Client: The target is a bacterial nucleotidyltransferase domain-containing protein: MAFQLEKITALAELYGTTRLYLFGSALDNPDEARDIDLACDGISGWKLYELAARLENELNIPFDVVPLSPPNKFTRLIEQRGRRLL
The starting nanobody is: QVQLQESGGGLVQAGGSLRLSCAASGRTFRILAMGWFRQAPGKEREFVATVYVKVDIPVYADFVKGRFTLSRDNAKNMVYLQMNSLKPEDTAVYYCGAYVREYRGGEIRSSLYWGQGTQVTVSS

Predicted complex (target, then binder):
């Protein structure tokens, strides 16, 4: 997990991410997680999905990537409960 | 593999409206996101609107704010772009795009698919 998080963070930075959170099952139960949930700021629209596809292709595990902007109830919960990677 | 087919383009007067549709079809794929782009002659293709399927909250380019609405019809595997208050500057070929996840031999392959585009022309 730790080595994978460094690669995830590096790729997210390469795509222009300014804030990055890990959340969901990979946070709570990392050994049992079947996908990785991330929340990003600094990139949006199609570039966010390009990042998700790059991560999936590089790491061979499903990723779900959501934007932190604009803020809503869901993004605020991620900011409160998630693990900040960037 | 996924096939994308746009429809609903045409010629419209400034101030008018059009509704673009994109039908996604195929088997054994998971669509992660769908969206709309446009390309005017001599310009780069630019982002218009997108939705990540799991969250189902649309995101729009700044120039679109308030005029275009992206929606989905889950029952028909369709995404729509309602275009109101159209301006001559909106004239372009509009493309539907999708990010798709597929599994091949135990490996993940995530790819971008594009439709052929539909022309929108807004006259003065």
């Amino acid at each position: 997990m730790a080595f994978q998080l460094e690669k995830i963070t590096a790729l997210a930075e390469l795509y222009g991410t300014t804030r990055l959170y890990l959340f969901g099952s990979a946070l709570d139960n990392p050994d049992e997680a079947r996908d990785i949930d991330l929340a990003c700021d600094g990139i949006s629209g199609w570039k966010l999905y390009e990042l998700a596809a790059r991560l999936e292709n590089e790491l061979n595990i499903p990723f779900d990537v959501v934007p932190l902007s604009p803020p809503n109830k869901f993004t605020r919960l991620i900011e409160q409960r998630g693990r900040r990677l960037l | 593999q996924v096939q994308l087919q746009e429809s609903g383009g045409g010629l419209v007067q400034a101030g008018g409206s059009l509704r673009l549709s994109c039908a996604a079809s195929g088997r054994t794929f998971r669509i992660l996101a769908m969206g709309w782009f446009r390309q005017a002659p001599g310009k780069e293709r630019e982002f218009v609107a997108t939705v990540y399927v799991k969250v189902d909250i649309p995101v729009y380019a700044d120039f679109v704010k308030g005029r275009f609405t992206l929606s989905r019809d889950n029952a028909k595997n369709m995404v729509y772009l309602q275009m109101n208050s159209l301006k001559p500057e909106d004239t372009a070929v509009y493309y539907c795009g999708a990010y798709v996840r597929e599994y091949r031999g135990g490996e993940i392959r995530s790819s971008l698919y594009w439709g052929q585009g539909t022309q929108v022309t807004v006259s003065s």

Consultant: Every structure and binding outcome here comes from prediction, and nothing is measured.

Client: Does changing the binder's leucine 32 to valine, in CDR1 and numbering sequentially along each chain, loosen its hold on the target?

Consultant: No, the predicted hold is about the same, so the starting design remains the parent sequence. Leu32 only grazes target Glu56, and Val32 only grazes target Asp64, which suggests that neither contributes much.

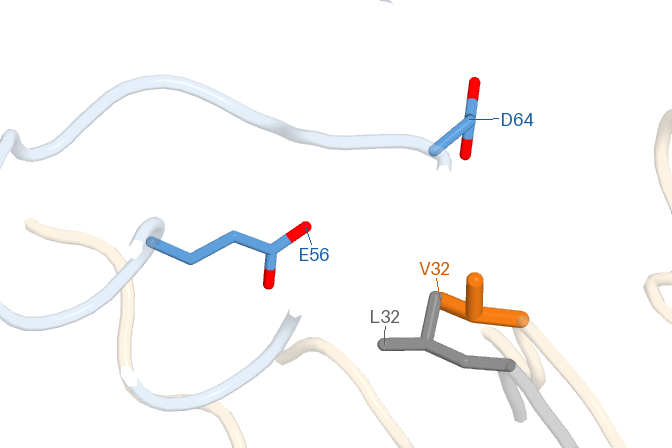
Leucine 32 to valine near target Glu56 and Asp64, with the old side chain gray, the new one orange and target residues blue. In every panel, a dashed line is a polar contact in that particular model; the text counts only contacts that most of the models share.

Client: Does tyrosine 52 to phenylalanine, in CDR2, compromise recognition?

Consultant: No, predicted recognition improves greatly, and the change is kept. Tyr52 lies against target Tyr49, Asp64 and Val66, hydrogen bonding to Asp64. Without the hydroxyl, the binder repositions and Phe52 settles against target Gly45, Leu48, Tyr49 and Pro67. This largely nonpolar patch may suit a plain ring better.

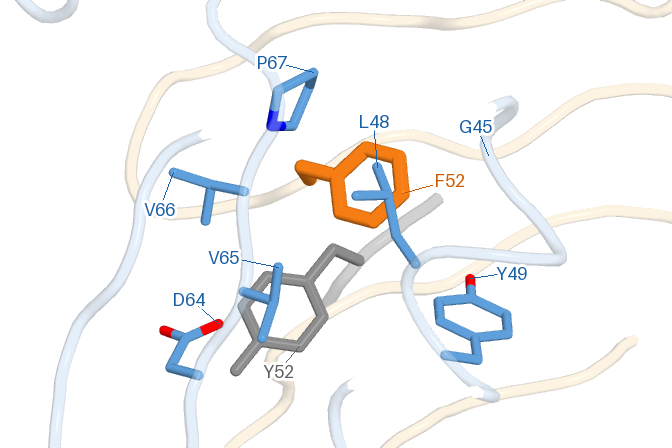
Tyrosine 52 to phenylalanine, with target Gly45, Leu48, Tyr49, Asp64, Val66 and Pro67.

Client: Does tyrosine 99 to arginine, in CDR3, make it a weaker binder?

Consultant: No, it is predicted to be a stronger one, and Arg99 carries forward. Like the tyrosine, it rests on target Tyr49 and Ala52, but it adds a salt bridge to target Glu56 and a hydrogen bond to the backbone of target Phe63. Its long stem probably preserves the packing while its positive tip reaches those polar partners.

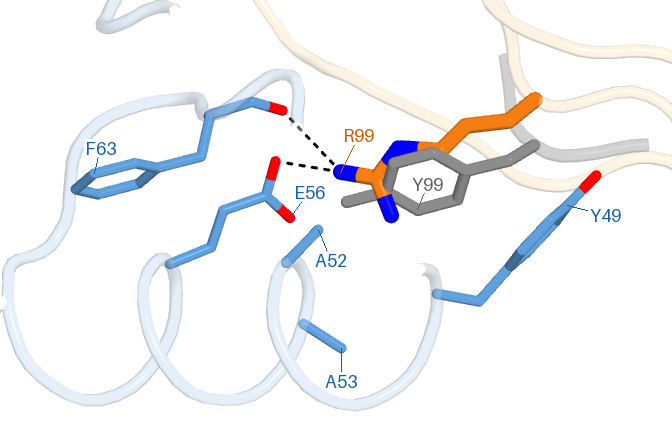
Tyrosine 99 to arginine, with target Tyr49, Ala52, Glu56 and Phe63.

Client: Would alanine 33 to threonine, in CDR1, be preferred over the parent sequence?

Consultant: Yes, it is modelled to bind better and becomes the new parent. Both residues sit against target Tyr49, so the local contact doesn't explain the gain. It may arise nearby, where binder Phe52 now meets target Val65, binder Ile57 meets target Phe74, and binder Arg99 adds a salt bridge to target Asp64.

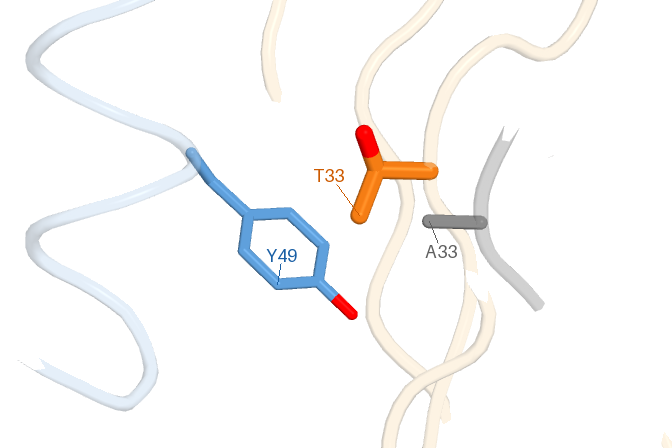
Alanine 33 to threonine, beside target Tyr49.

Client: Is it correct that phenylalanine 52 to leucine outperforms the parent sequence?

Consultant: No, it is predicted to underperform badly, so Phe52 stays. The ring now spans Val65, Val66 and Pro67 on a target strand, whereas leucine reaches only Val66. Binder Lys54 also stops packing against target Asp64. Being hydrophobic is apparently not enough at position 52.

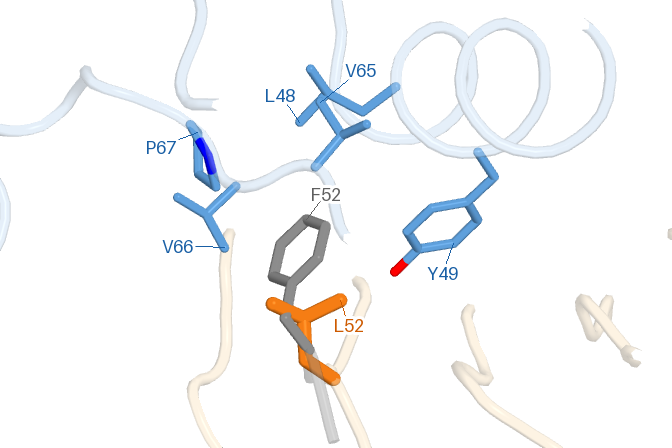
Phenylalanine 52 to leucine, with target Val65, Val66 and Pro67.

Client: What would you expect from changing phenylalanine 52 to tyrosine, the original residue?

Consultant: Expect much weaker binding, so the parent stands. Tyrosine regains its hydrogen bond to target Asp64 and still touches Val66, but gives up Val65 and Pro67. The hydroxyl plausibly draws the ring away from its nonpolar seat, so an extra hydrogen bond need not be a net gain.

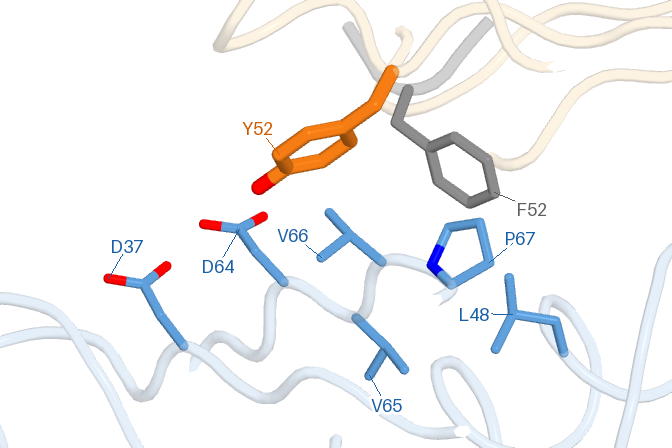
Phenylalanine 52 to tyrosine, with target Asp64, Val65, Val66 and Pro67.

Client: Does glutamate 107 to serine, in CDR3, reduce the binder's hold?

Consultant: No, the computed hold is essentially unaffected, and the change is not adopted. Glu107 leans on Asn60 in a target loop, and the shorter serine hardly reaches it. Neither that contact nor the negative charge seems important.

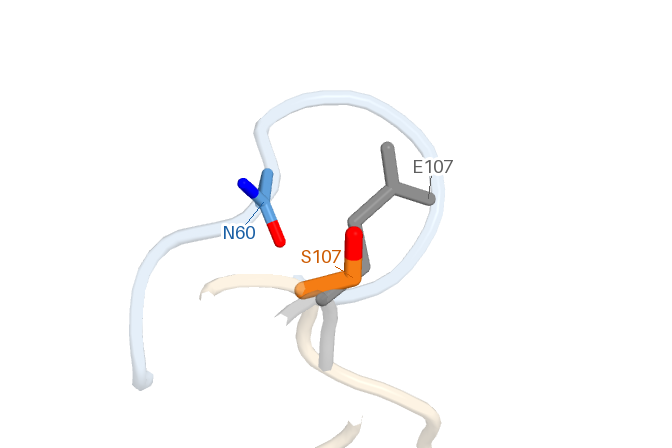
Glutamate 107 to serine, beside target Asn60.

Client: Does glycine 35 to serine, in CDR1, compromise recognition?

Consultant: Yes, predicted recognition suffers, and glycine stays. Its backbone hydrogen bonds to target Tyr49, while serine finds no lasting contact. The binder shifts, and its framework Phe37 comes away from target Gly45 and Tyr49. There may be too little room here for even a small side chain.

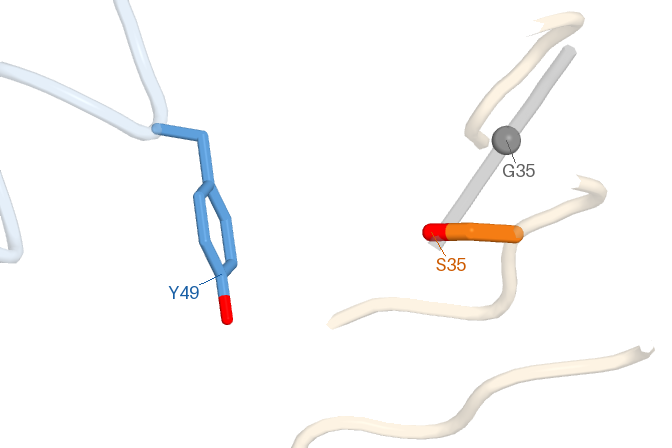
Glycine 35 to serine, beside target Tyr49.

Client: Does phenylalanine 52 to valine make it a weaker binder?

Consultant: No, predicted binding is about unchanged, and the parent keeps Phe52. Valine touches target Tyr49 and Val66 in place of the stretch from Val65 to Pro67. Elsewhere, binder Gly35 and Phe37 lose target Tyr49, while binder Trp36 and Thr50 pick up target Trp46. That trade may compensate, though the contacts don't clearly explain why valine is tolerated when leucine is not.

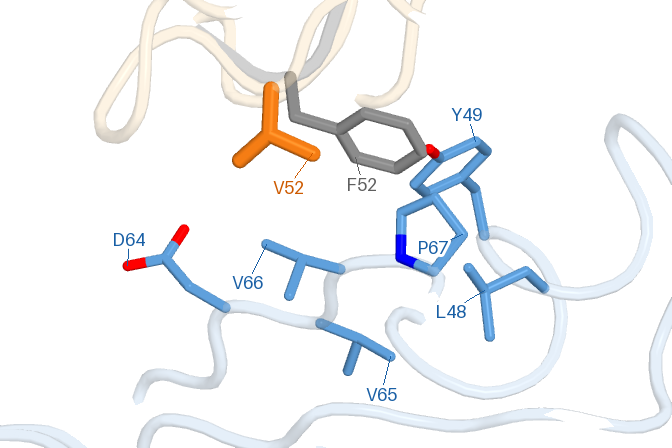
Phenylalanine 52 to valine, with target Tyr49, Val65, Val66 and Pro67.

Client: Would glycine 35 to tyrosine be preferred for engaging the target?

Consultant: No, the parent sequence is predicted to bind far better and is retained. The new ring does lie against target Tyr49, but the backbone hydrogen bond disappears, and binder Phe37 again loses target Gly45 and Tyr49. Serine causes the same losses, which suggests that glycine's value is the space it leaves.

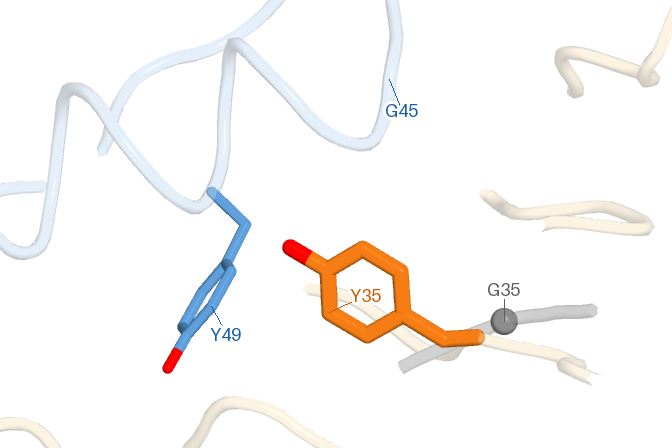
Glycine 35 to tyrosine, with target Gly45 and Tyr49.

Client: Is it fair to say that arginine 99 to tryptophan outperforms the parent sequence?

Consultant: No, it falls far short in the predictions, so Arg99 remains. Tryptophan spreads over Trp46, Tyr49, Glu50 and Ala53 on the target helix, but forfeits arginine's salt bridges to target Glu56 and Asp64 and its bond to the Phe63 backbone. Aromatic bulk seems a poor substitute for positive charge beside these acids.

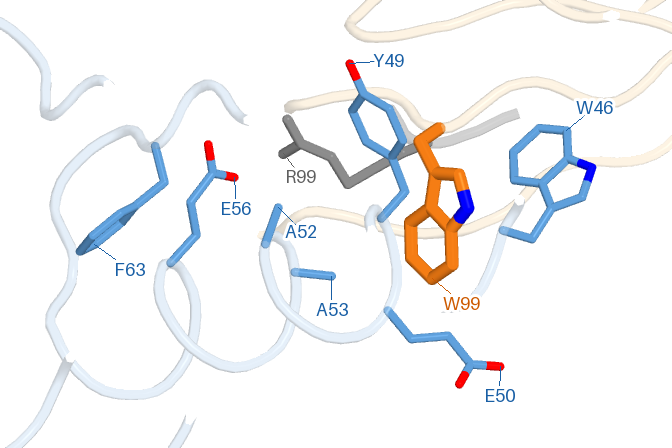
Arginine 99 to tryptophan, with target Trp46, Tyr49, Glu50, Ala53, Glu56 and Phe63.

Client: What would you expect from serine 110 to glutamine, in CDR3?

Consultant: Expect weaker binding, most likely, so serine stays. It tucks against target Ala53 and Glu56, hydrogen bonding to Glu56 and, through its own backbone, to target Asn57. Glutamine keeps a bond to Glu56 but stretches toward target Pro62 and Phe63. The binder moves, and its Gly35 loses the bond to target Tyr49. The longer side chain probably doesn't fit the original arrangement.

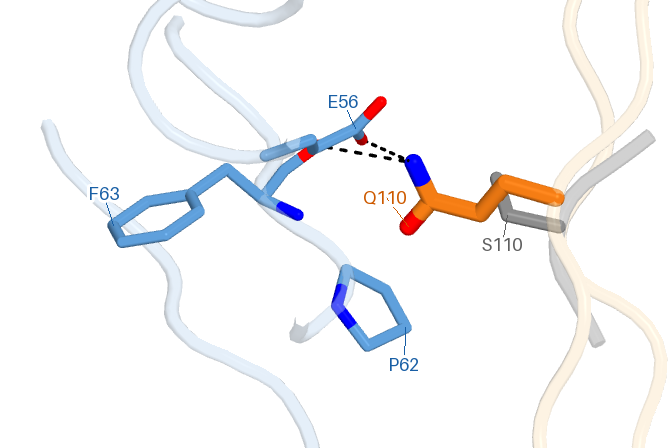
Serine 110 to glutamine, with the old binder laid onto the new pose, near target Glu56, Pro62 and Phe63.

Client: Does threonine 50 to phenylalanine, in CDR2, loosen the hold?

Consultant: Yes, the modelled hold is reduced, and the change is dropped. Thr50 both touches and hydrogen bonds to target Tyr49. Phenylalanine cannot make that side-chain bond and meets target Trp46 instead. The binder reseats, with its Gly35 and Phe37 also losing Tyr49, perhaps through crowding.

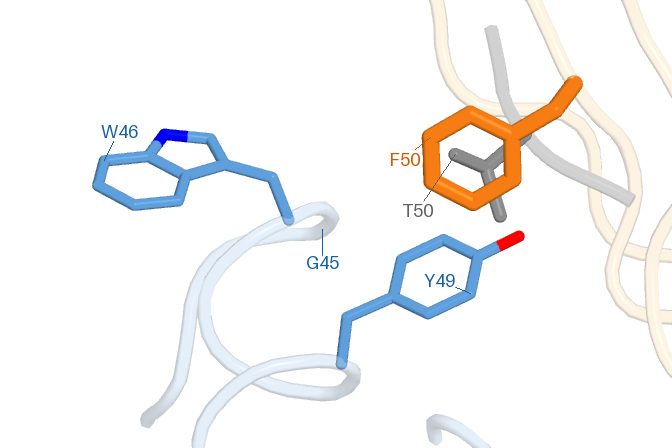
Threonine 50 to phenylalanine, with target Gly45, Trp46 and Tyr49.

Client: Does valine 59 to aspartate, also in CDR2, compromise recognition?

Consultant: Yes, severely according to the prediction, so valine stays. Val59 rests on target Pro67, whereas aspartate only skims Pro67, Ser69 and Pro70. Binder Phe52 also loses target Val65, and binder Arg99 loses its salt bridge to target Asp64. The likely cost is replacing a nonpolar contact with a charge that has no partner.

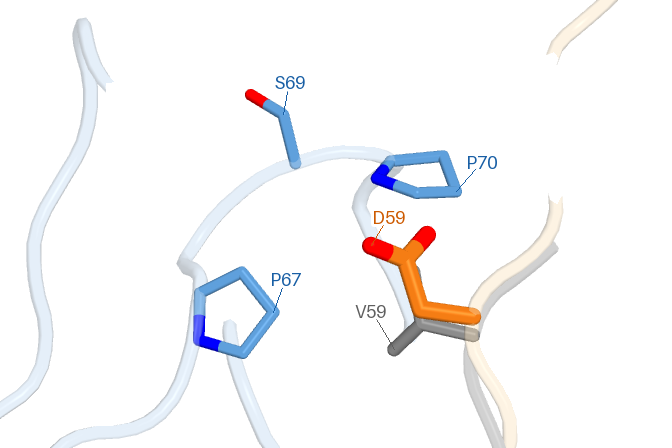
Valine 59 to aspartate, with target Pro67, Ser69 and Pro70.

Client: Does valine 55 to phenylalanine, in the same loop, make it a weaker binder?

Consultant: No, it is predicted to be stronger, and this step gives a new parent sequence. Valine reaches only target Phe74. Phenylalanine keeps that contact and extends across target Phe23, Asp37, Asp64 and Val66. With the other contacts unchanged, the gain probably comes from the ring covering surface that valine leaves open.

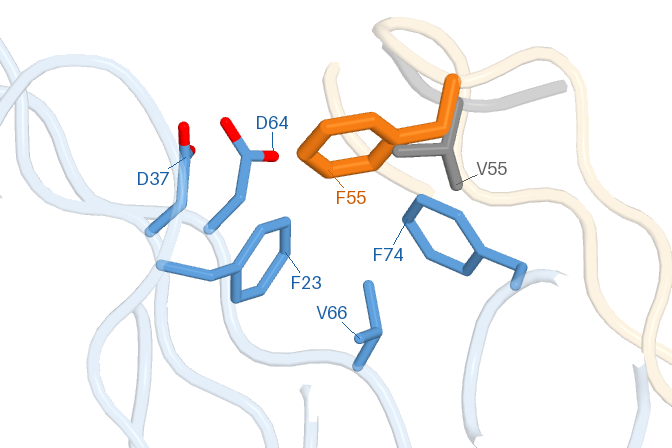
Valine 55 to phenylalanine, with target Phe23, Asp37, Asp64, Val66 and Phe74.

Client: Would tyrosine 113 to aspartate, in CDR3, be preferred over that parent?

Consultant: No, the parent is expected to bind better and is kept. Either residue merely brushes target Trp46, so direct contacts don't account for the drop. Binder Phe52 does lose target Val65, which hints at an indirect effect.

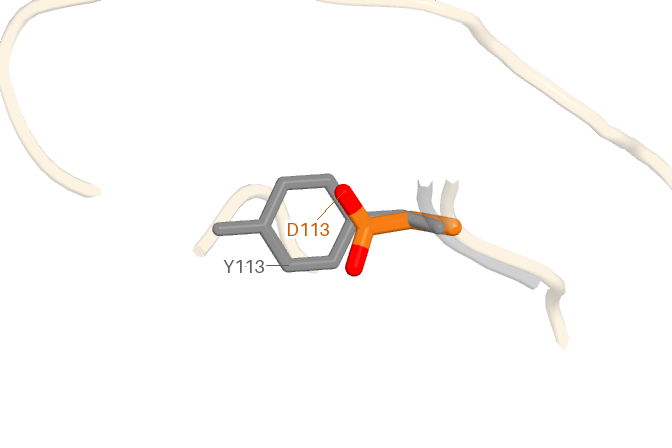
Tyrosine 113 to aspartate, with no target residue close enough to be drawn.

Client: Which design comes out best overall?

Consultant: The one combining alanine 33 to threonine, tyrosine 52 to phenylalanine, valine 55 to phenylalanine and tyrosine 99 to arginine. It is predicted to bind far better than the start, and its interface is modelled with confidence.
Its sequence is: QVQLQESGGGLVQAGGSLRLSCAASGRTFRILTMGWFRQAPGKEREFVATVFVKFDIPVYADFVKGRFTLSRDNAKNMVYLQMNSLKPEDTAVYYCGARVREYRGGEIRSSLYWGQGTQVTVSS

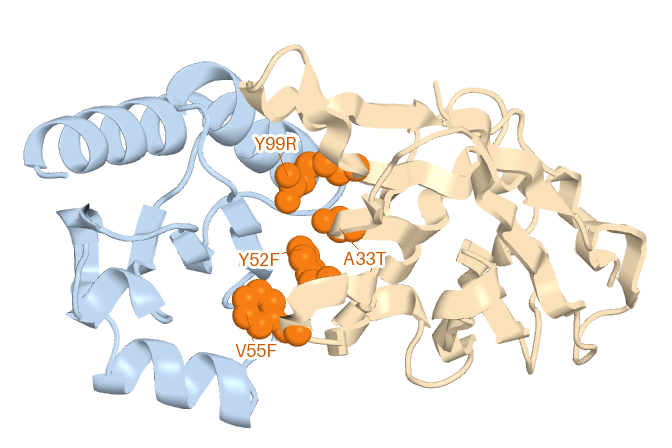
The whole final complex, with the target pale blue, the binder pale orange and the side chains that differ from the start as orange spheres.

Client: What does this target want from a binder?

Consultant: Around the target's helical Tyr49, the predictions favor small binder residues: Thr33, Gly35 and the hydrogen-bonding Thr50, with Phe37 and Leu112 packed alongside.

Over the target strand from Val65 to Pro67, and nearby Phe23 and Phe74, they favor a nonpolar CDR2 face of Phe52, Phe55, Ile57 and Val59. Position 52 is selective, with valine roughly matching phenylalanine but leucine and tyrosine faring far worse.

Opposite the target's acids, they favor positive charge, most clearly binder Arg99 bridging target Glu56 and Asp64. Binder Lys54 and Arg101 also form salt bridges, though no step tests them, and the small, polar binder Ser110 suits target Glu56 and Asn57.

On the binder, the predictions argue against a side chain at 35, bulk at 50 or 110, an aromatic ring at 99, and aspartate at 59 or 113.